# Side-chain replacements in a minibinder for a phBC6A51-type homeodomain protein

The target, a homeodomain phBC6A51-type domain-containing protein from Eubacteriales, presented a largely helical surface with nonpolar side chains interspersed among charged ones. A binder had to cover the former without burying the latter unpaired. All structures and outcomes described here were computed, and none was measured experimentally.

Target sequence: MEIEKIAGLTVKQSAFLMEYARTDNLSQACRVAGINRTTGYNYLKNDDFQYALEQMKTKIVNAAWTQLSSHLEVAVGKVIDILNDPKTSTNAKLRATELIFNYAARYADNRDILTRMERLEDSLNAK

Starting binder, 64 residues in two helices: SEEEKKKRLQAILKKEIPLLREFIRVKEKYDNGEGPANDKLFKMYQILKVLIPLMKEFIAILDE

The two are predicted to dock like this:
């Protein structure tokens, strides 16, 4: 099998790479790409293809993370609206919650996100 | 009611926090080069695929 640099993948190689990166399923990736299993298996043995696979998986993980962070930012805004409702007695909790979600939505440190979610849970439990 | 919404939101966070902790653990191993890179990336993606719908549900509850 000949593997070009990542930018030089054929249509079938690209289709196989994309599906395999998302599923780790050889049979499914072969079906989607229109190739037989022997060809798919040989792609997986190729070191250049393994490098391309890692690059694709990194892009997929980063895109999924960005989507999660975007949802978290939306959730923080809505929690702020609820806590600002005059019927809410927890304005101090609102500020802590806002900081946790805002950091989670805008900064890349995944440990900070976990800490901020834990603080939100504690804040909701205190009421 | 706000009390019911609070309890439902807490239940979702109770599911999300352990998943995020596991994601962070796997990401740290990937960043340190521990074990097969492709396996770590796949596991991270599988965790995110569970987290995203949970956060969407969180938002939907807030919109009630």
């Amino acid at each position: 099998m000949e593997i070009e640099k990542i930018a030089g993948l054929t249509v079938k190689q690209s289709a196989f790479l994309m599906e395999y990166a998302r599923t780790d399923n050889l049979s499914q990736a072969c079906r989607v790409a229109g190739i037989n299993r022997t060809t798919g298996y040989n792609y997986l043995k190729n070191d250049d293809f393994q490098y391309a696979l890692e690059q694709m998986k990194t892009k997929i993980v980063n895109a999924a993370w960005t989507q999660l962070s975007s949802h978290l930012e939306v959730a923080v805004g809505k929690v702020i609206d609820i806590l600002n409702d005059p019927k809410t007695s927890t304005n101090a909790k609102l500020r802590a919650t806002e900081l946790i979600f805002n950091y989670a939505a805008r900064y890349a440190d995944n440990r900070d996100i976990l800490t901020r979610m834990e603080r939100l849970e504690d804040s909701l439990n205190a009421k | 009611s706000e009390e019911e919404k609070k309890k439902r939101l807490q239940a979702i966070l109770k599911k999300e926090i352990p998943l995020l902790r596991e994601f962070i653990r796997v990401k740290e191993k990937y960043d340190n080069g521990e074990g097969p890179a492709n396996d770590k990336l796949f596991k991270m993606y599988q965790i995110l695929k569970v987290l995203i719908p949970l956060m969407k549900e969180f938002i939907a509850i807030l919109d009630e």

Each design was compared with the template, the best binder up to that point. Replacements always refer to the binder.

## F23L+K56F

F23L+K56F decreased predicted affinity. Binder F23 had packed against target W65 and N110, and binder K56 against target H71. Leucine gave up an aromatic ring and phenylalanine removed a charge, but no reliable pose emerged to show which mattered.

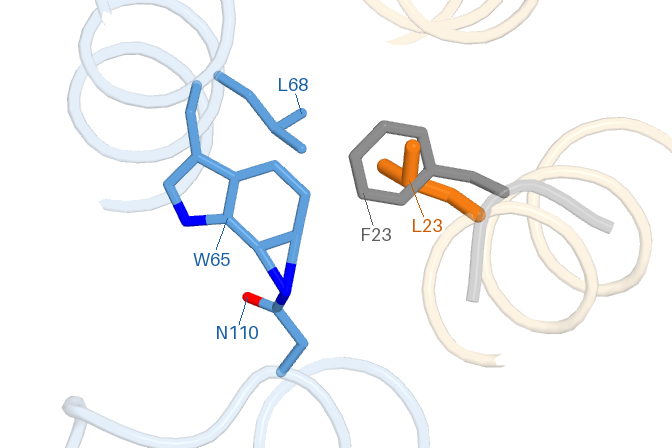
F23L near target W65, L68 and N110, with the old side chain gray, the new one orange and target residues blue, as in all close-ups. Dashes in these pictures mark polar contacts in a single prediction; the text counts only contacts that most of the models share.

## N38E+K56H

N38E+K56H was expected to hurt greatly. Binder N38 had hydrogen-bonded to target Q50 and the backbone of E54, while binder K56 lay against target H71. The new binding mode was uncertain, but glutamate lacks asparagine's side-chain donor and may have been repelled by target E54.

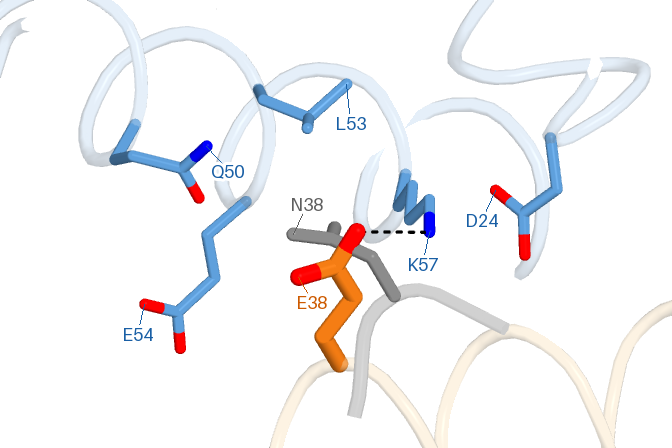
N38E near target D24, Q50, L53, E54 and K57.

## I17K+L20Q

With I17K+L20Q, predicted affinity increased, and this design became the template. Binder I17 had packed on target L114, M117, E118 and E121, and binder L20 on target W65, I113 and L114. The new K17 only grazed target R106, whereas Q20 packed against that residue and hydrogen-bonded to its backbone. Binder F58 also gained contact with target Y103. These changes may have outweighed both the lost packing and a new approach of like charges, binder K6 and target R95.

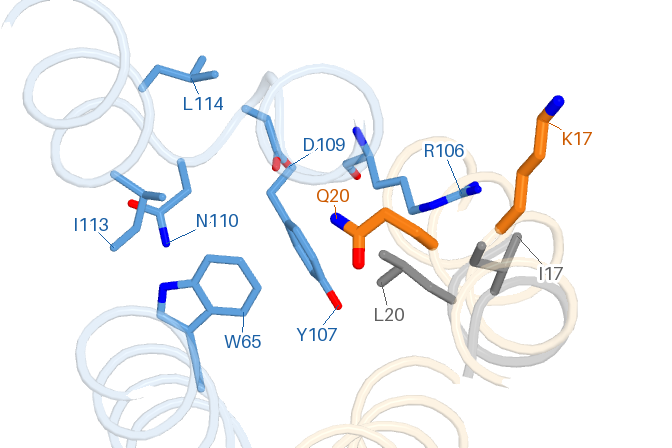
L20Q and I17K near target W65, R106, Y107 and L114.

## E3L+F23W+L48F

E3L+F23W+L48F sharply decreased predicted affinity. Binder E3 had made no steady contact, but F23 and L48 both packed on target W65, with L48 also reaching A64. Enlarging both may have crowded that patch, although the model could not place the variant reliably.

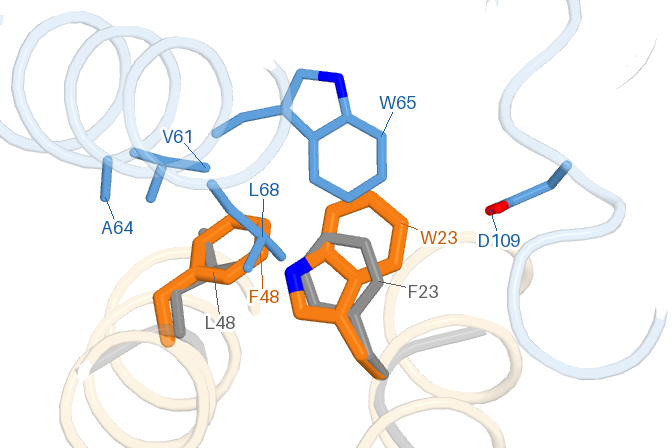
L48F and F23W near target V61, A64 and W65, with the variant laid onto the earlier pose.

## I52T+M55L+I59K

For I52T+M55L+I59K, the predicted decrease in affinity was large. Binder I52 had covered target A64, Q67 and L68; binder M55, target H71, L72 and Y103; and binder I59, target H71, V74, A75 and K78. No dependable pose remained. Threonine and lysine probably made this stripe too polar, with lysine also bringing positive charge toward target K78.

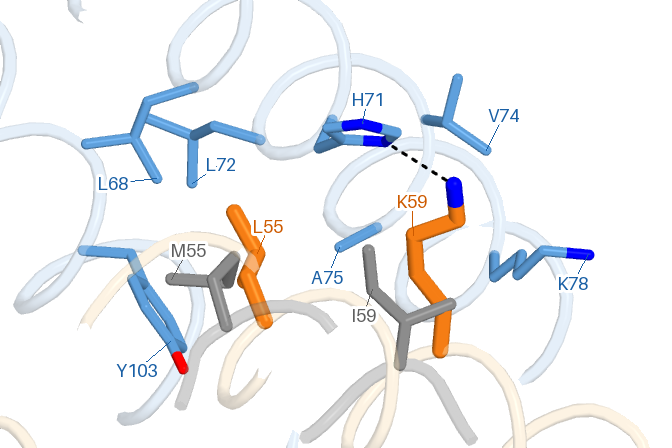
M55L and I59K near target H71, L72, V74, A75 and K78.

## F42N+F58Y

F42N+F58Y was expected to hurt. Binder F42 had rested on target T23 and D24, whereas N42 hydrogen-bonded to target K57. Binder F58 had packed on target A75, L99 and Y103, but Y58 only brushed L99. Binder N38 also lost target K57, and binder Y45 lost target R22. The new hydrogen bond apparently did not compensate for these losses.

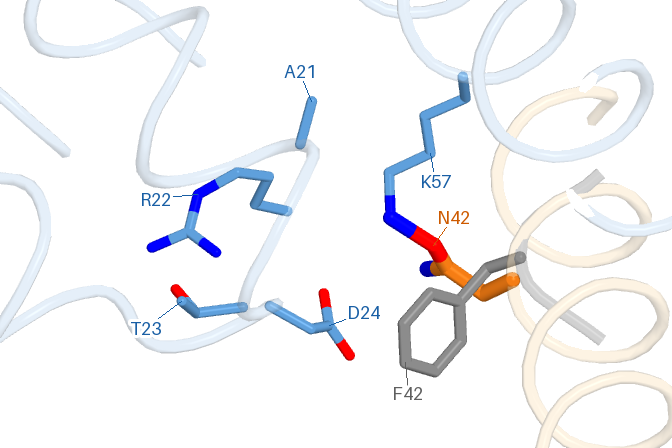
F42N near target R22, T23, D24 and K57.

## S1G+Q10A+A37P

S1G+Q10A+A37P increased predicted affinity and was carried forward. Binder positions 1 and 10 had no steady contact in either the template or the variant. A37 had just reached target E54, and P37 packed against it. Proline often suits the start of a helix and may have steadied the second one, although its contribution was not isolated.

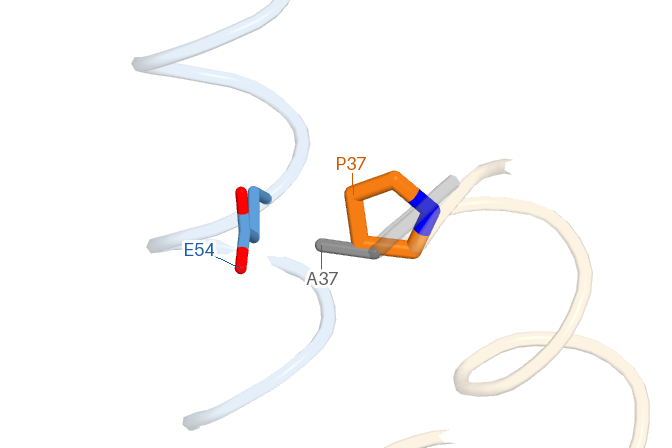
A37P beside target E54.

## Y30K+I52S

Predicted affinity under Y30K+I52S decreased steeply. Binder Y30 had hydrogen-bonded to target E54, and binder I52 had packed on target A64, Q67 and L68. The pose became unreliable. Lysine could in principle pair with glutamate, but small, polar serine probably left the nonpolar patch poorly covered.

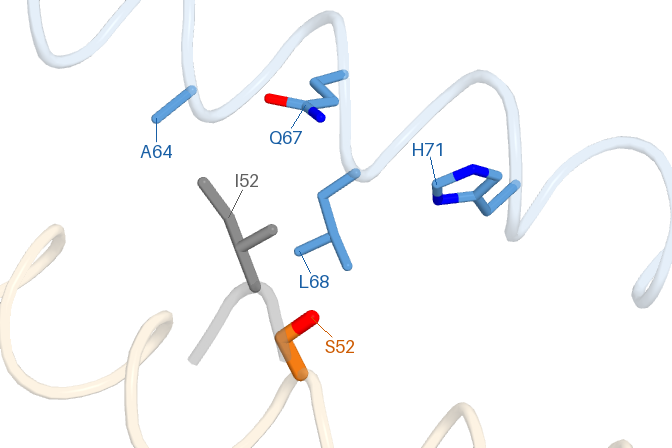
I52S near target A64, Q67, L68 and H71.

## P53A+M55A

P53A+M55A was expected to help and became the template. Binder position 53 had no steady contact before or after. M55 had packed on target H71, L72 and Y103, whereas A55 only lightly touched L68, H71 and Y103, so added packing did not explain the gain. Removing a mid-helix proline may have regularized the helix, or the smaller residue at 55 may have eased the fit.

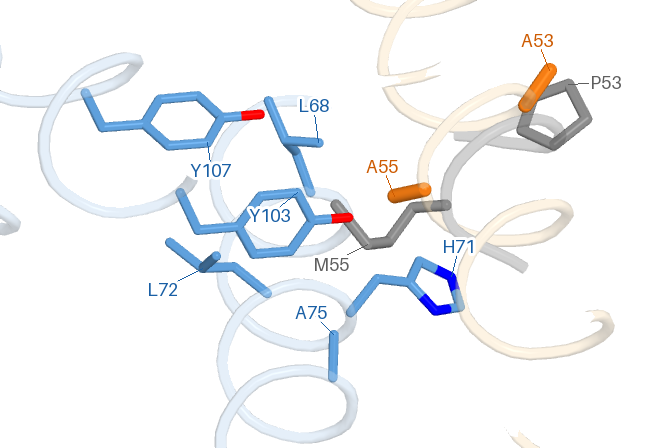
M55A and P53A near target L68, H71, L72 and Y103.

## K29E+K43E

K29E+K43E left predicted affinity about the same, and the template was kept. Neither binder position contacted the target steadily with either charge, which probably explained the tolerance. Binder F58 lost its packing on target L99 at no evident cost.

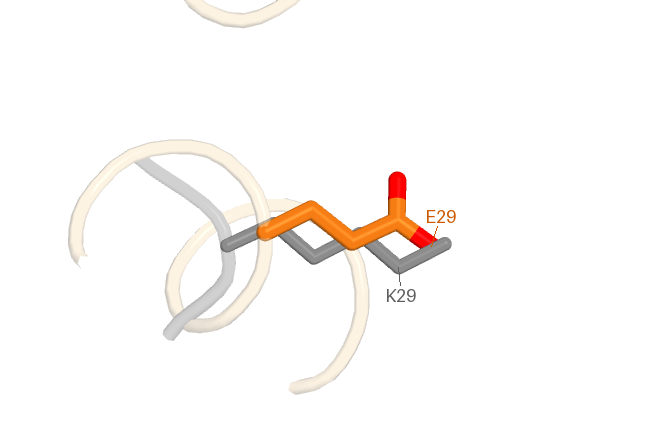
K29E, with no target residue close enough to draw.

## E16L+F23Y

With E16L+F23Y, predicted affinity decreased. Binder E16 had grazed target Y103 and R106, while L16 packed on target M117. Y23 kept the contact of F23 with target W65 and added N110, and binder K17 formed a salt bridge with target E121. However, binder Q20 no longer packed on target R106, nor binder F58 on target Y103. The new contacts were apparently a poor exchange.

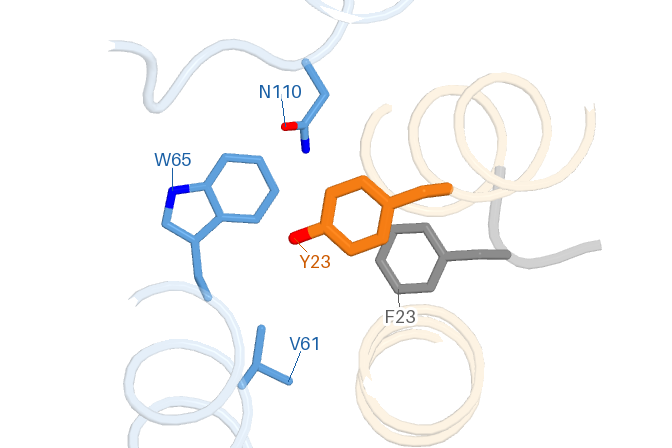
F23Y near target V61, W65 and N110.

## L51K+I52V

L51K+I52V was expected to hurt severely. Binder L51 and I52 had both packed on target L68, with I52 extending to A64 and Q67. Placing a charge there while shortening its neighbor probably undermined the hydrophobic contact, though no trustworthy pose was available to confirm it.

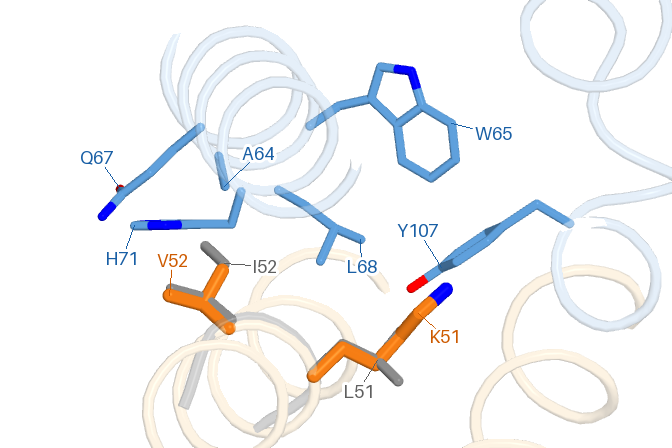
I52V and L51K near target A64, Q67 and L68, with the variant laid onto the earlier pose.

## E16K+L62I

E16K+L62I caused a large decrease in predicted affinity, and the pose shifted. K16 lost the light contact of binder E16 with target Y103 and R106. Binder L62 had packed on target K78, whereas I62 only skimmed target L94. Packing of binder Q20 on target R106, and of binder F58 on target L99 and Y103, also disappeared. Repulsion between the new lysine and target R106 was one possible cause.

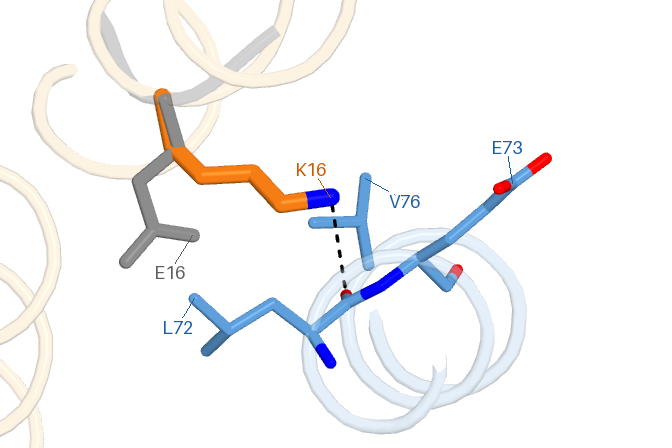
E16K near target L72, E73 and V76, with the old binder laid onto the new pose.

## E2M+D31E

E2M+D31E was expected neither to help nor to hurt, and was not adopted. Both binder positions remained without steady contacts. Elsewhere, binder Y30 gained packing on target E54 and L120, while binder K27 approached the like-charged target R116.

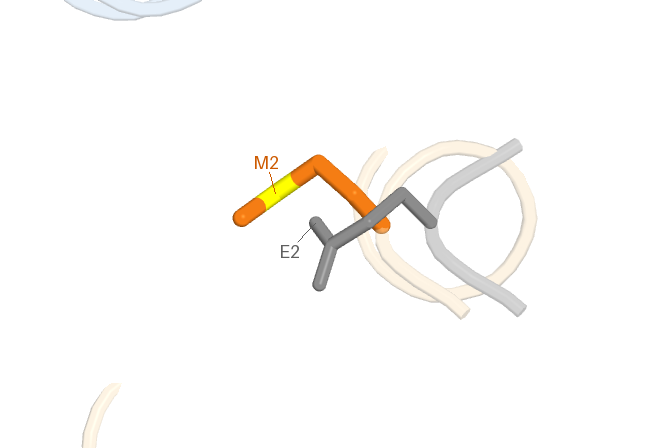
E2M, with no target residue near enough to show.

## E2M+K29E+L62A

After E2M+K29E+L62A, predicted affinity was essentially unchanged, so the template stood. Binder positions 2 and 29 still lacked steady contacts, and A62 packed on target K78 as L62 had. In a shifted pose, binder F58 traded target L99 for V79, and binder I59 lost target K78. Leucine's bulk therefore seemed dispensable at 62.

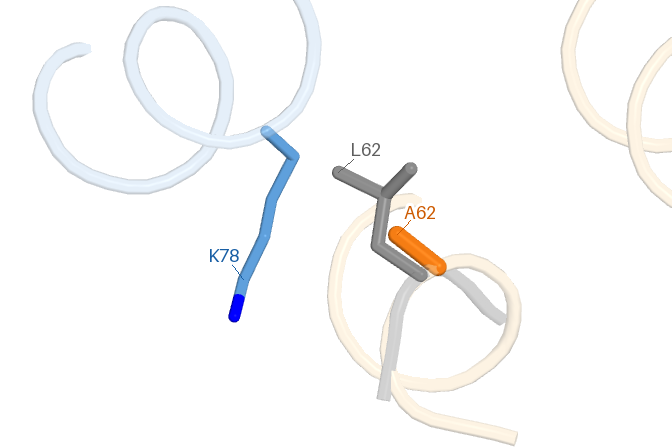
L62A beside target K78, with the old binder laid onto the new pose.

## L41W+Q46R+K56R

L41W+Q46R+K56R was expected to hurt considerably. Binder L41 had fitted against target E54, K57 and V61, and binder K56 against target H71, while Q46 had no steady partner. The variant could not be positioned with confidence. Tryptophan may have been too bulky, though the arginines could also have contributed.

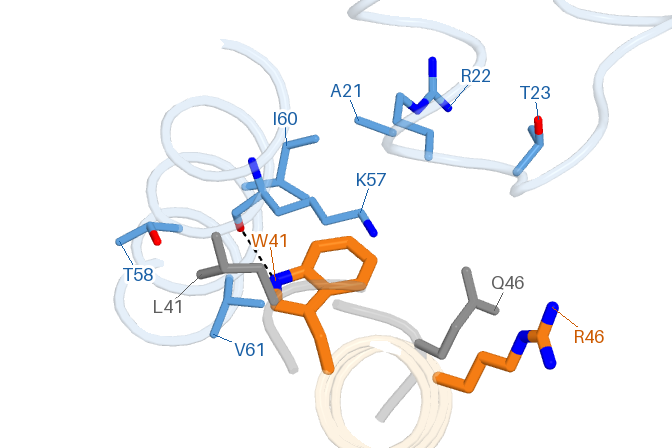
L41W and Q46R near target R22, K57, I60 and V61.

## E16S+L48W

E16S+L48W decreased predicted affinity drastically. Binder E16 had made only glancing contact with target Y103 and R106, but binder L48 had packed among target V61, A64 and W65. No reliable pose was found. As with L48F, an aromatic ring probably exceeded the available space.

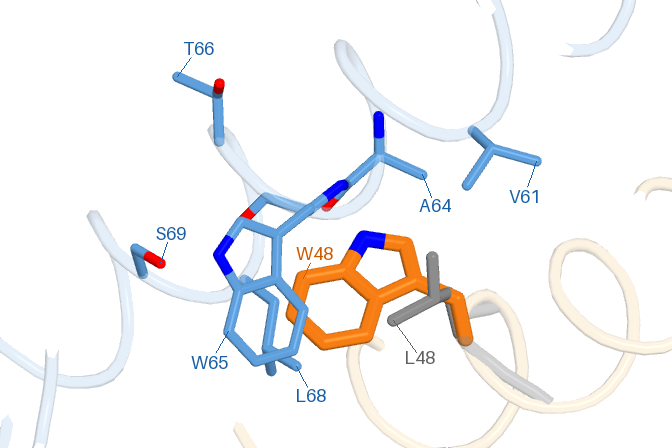
L48W near target V61, A64, W65 and L68, with the variant laid onto the earlier pose.

## E16M+L62A

E16M+L62A made little difference to predicted affinity and was not retained. The pose shifted, with binder position 16 moving from target Y103 and R106 to M117, while A62 still met target K78. Binder Q20 and F58 lost packing much as they had with E16K+L62I, so those losses were not always costly. New packing of binder K6 on target I82 and L124, and of binder L13 on target L120, may have compensated.

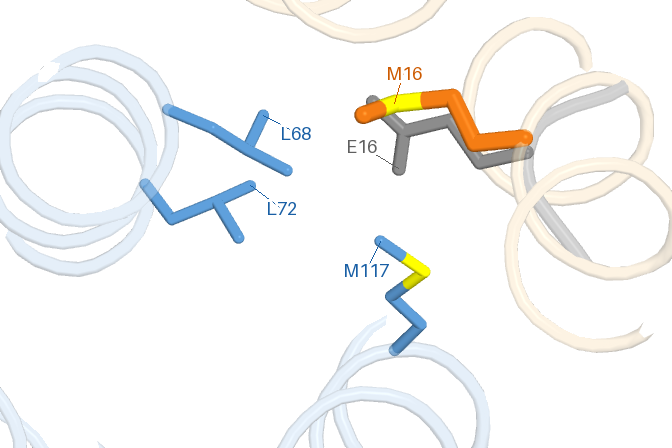
E16M near target L68, L72 and M117, with the old binder laid onto the new pose.

## I52P+A55F

I52P+A55F produced a steep decrease in predicted affinity. Binder I52 had covered target A64, Q67 and L68, and binder A55 had lightly touched target L68, H71 and Y103. The resulting pose was uncertain, but proline may have distorted the helix at a central contact, and phenylalanine may have crowded its surroundings.

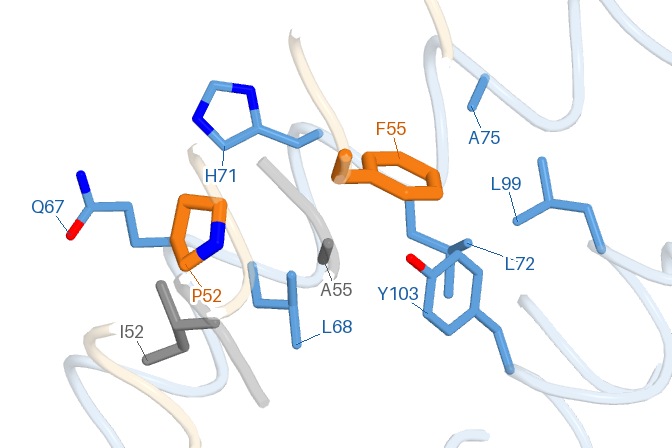
A55F and I52P near target Q67, L68, H71 and Y103.

## The resulting binder

The best design carried S1G+Q10A+I17K+L20Q+A37P+P53A+M55A. Its predicted affinity was far higher than that of the starting binder, and its interface was modelled with confidence.

Final sequence: GEEEKKKRLAAILKKEKPLQREFIRVKEKYDNGEGPPNDKLFKMYQILKVLIALAKEFIAILDE

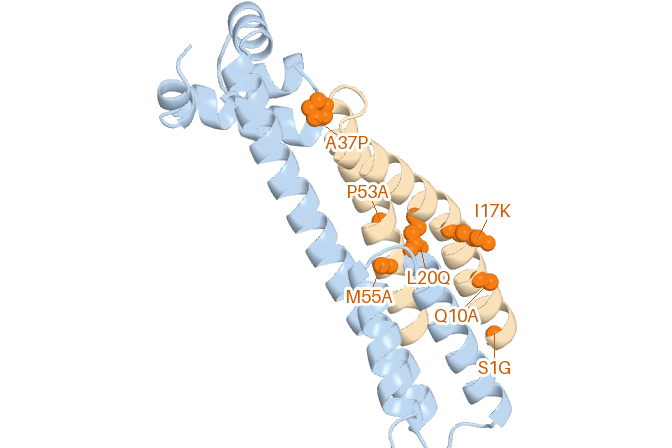
The whole final complex, with the target pale blue, the binder pale orange and side chains that differ from the start as orange spheres.

## What the predictions favored

The binder's second helix carried most of the interface. The predictions favored medium-sized aliphatic side chains at binder L41, L48, L51, I52 and I59, along the target stripe from V61 to A75. Aromatic rings flanked it: binder F23 on target W65, binder F42 and Y45 around target R22 to D24, and binder F58 on target A75, L99 and Y103.

Polar contacts in the favored design joined binder N38 to target Q50, binder Y30 to target E54, binder Q20 to the backbone of target R106, and binder D63 to target K78. The gains came in combinations that included lysine at binder position 17, proline at 37, and alanine at 53 and 55. Binder positions 2, 29, 31 and 43 tolerated change, and 62 accepted alanine.

The predictions argued against large rings at binder positions 41, 48 and 55, positive charge at 16, 51 and 59, and glutamate at 38. Every design that replaced binder F23, I52 or K56 was also expected to hurt. Because replacements always came in groups, these preferences for individual positions remained inferences.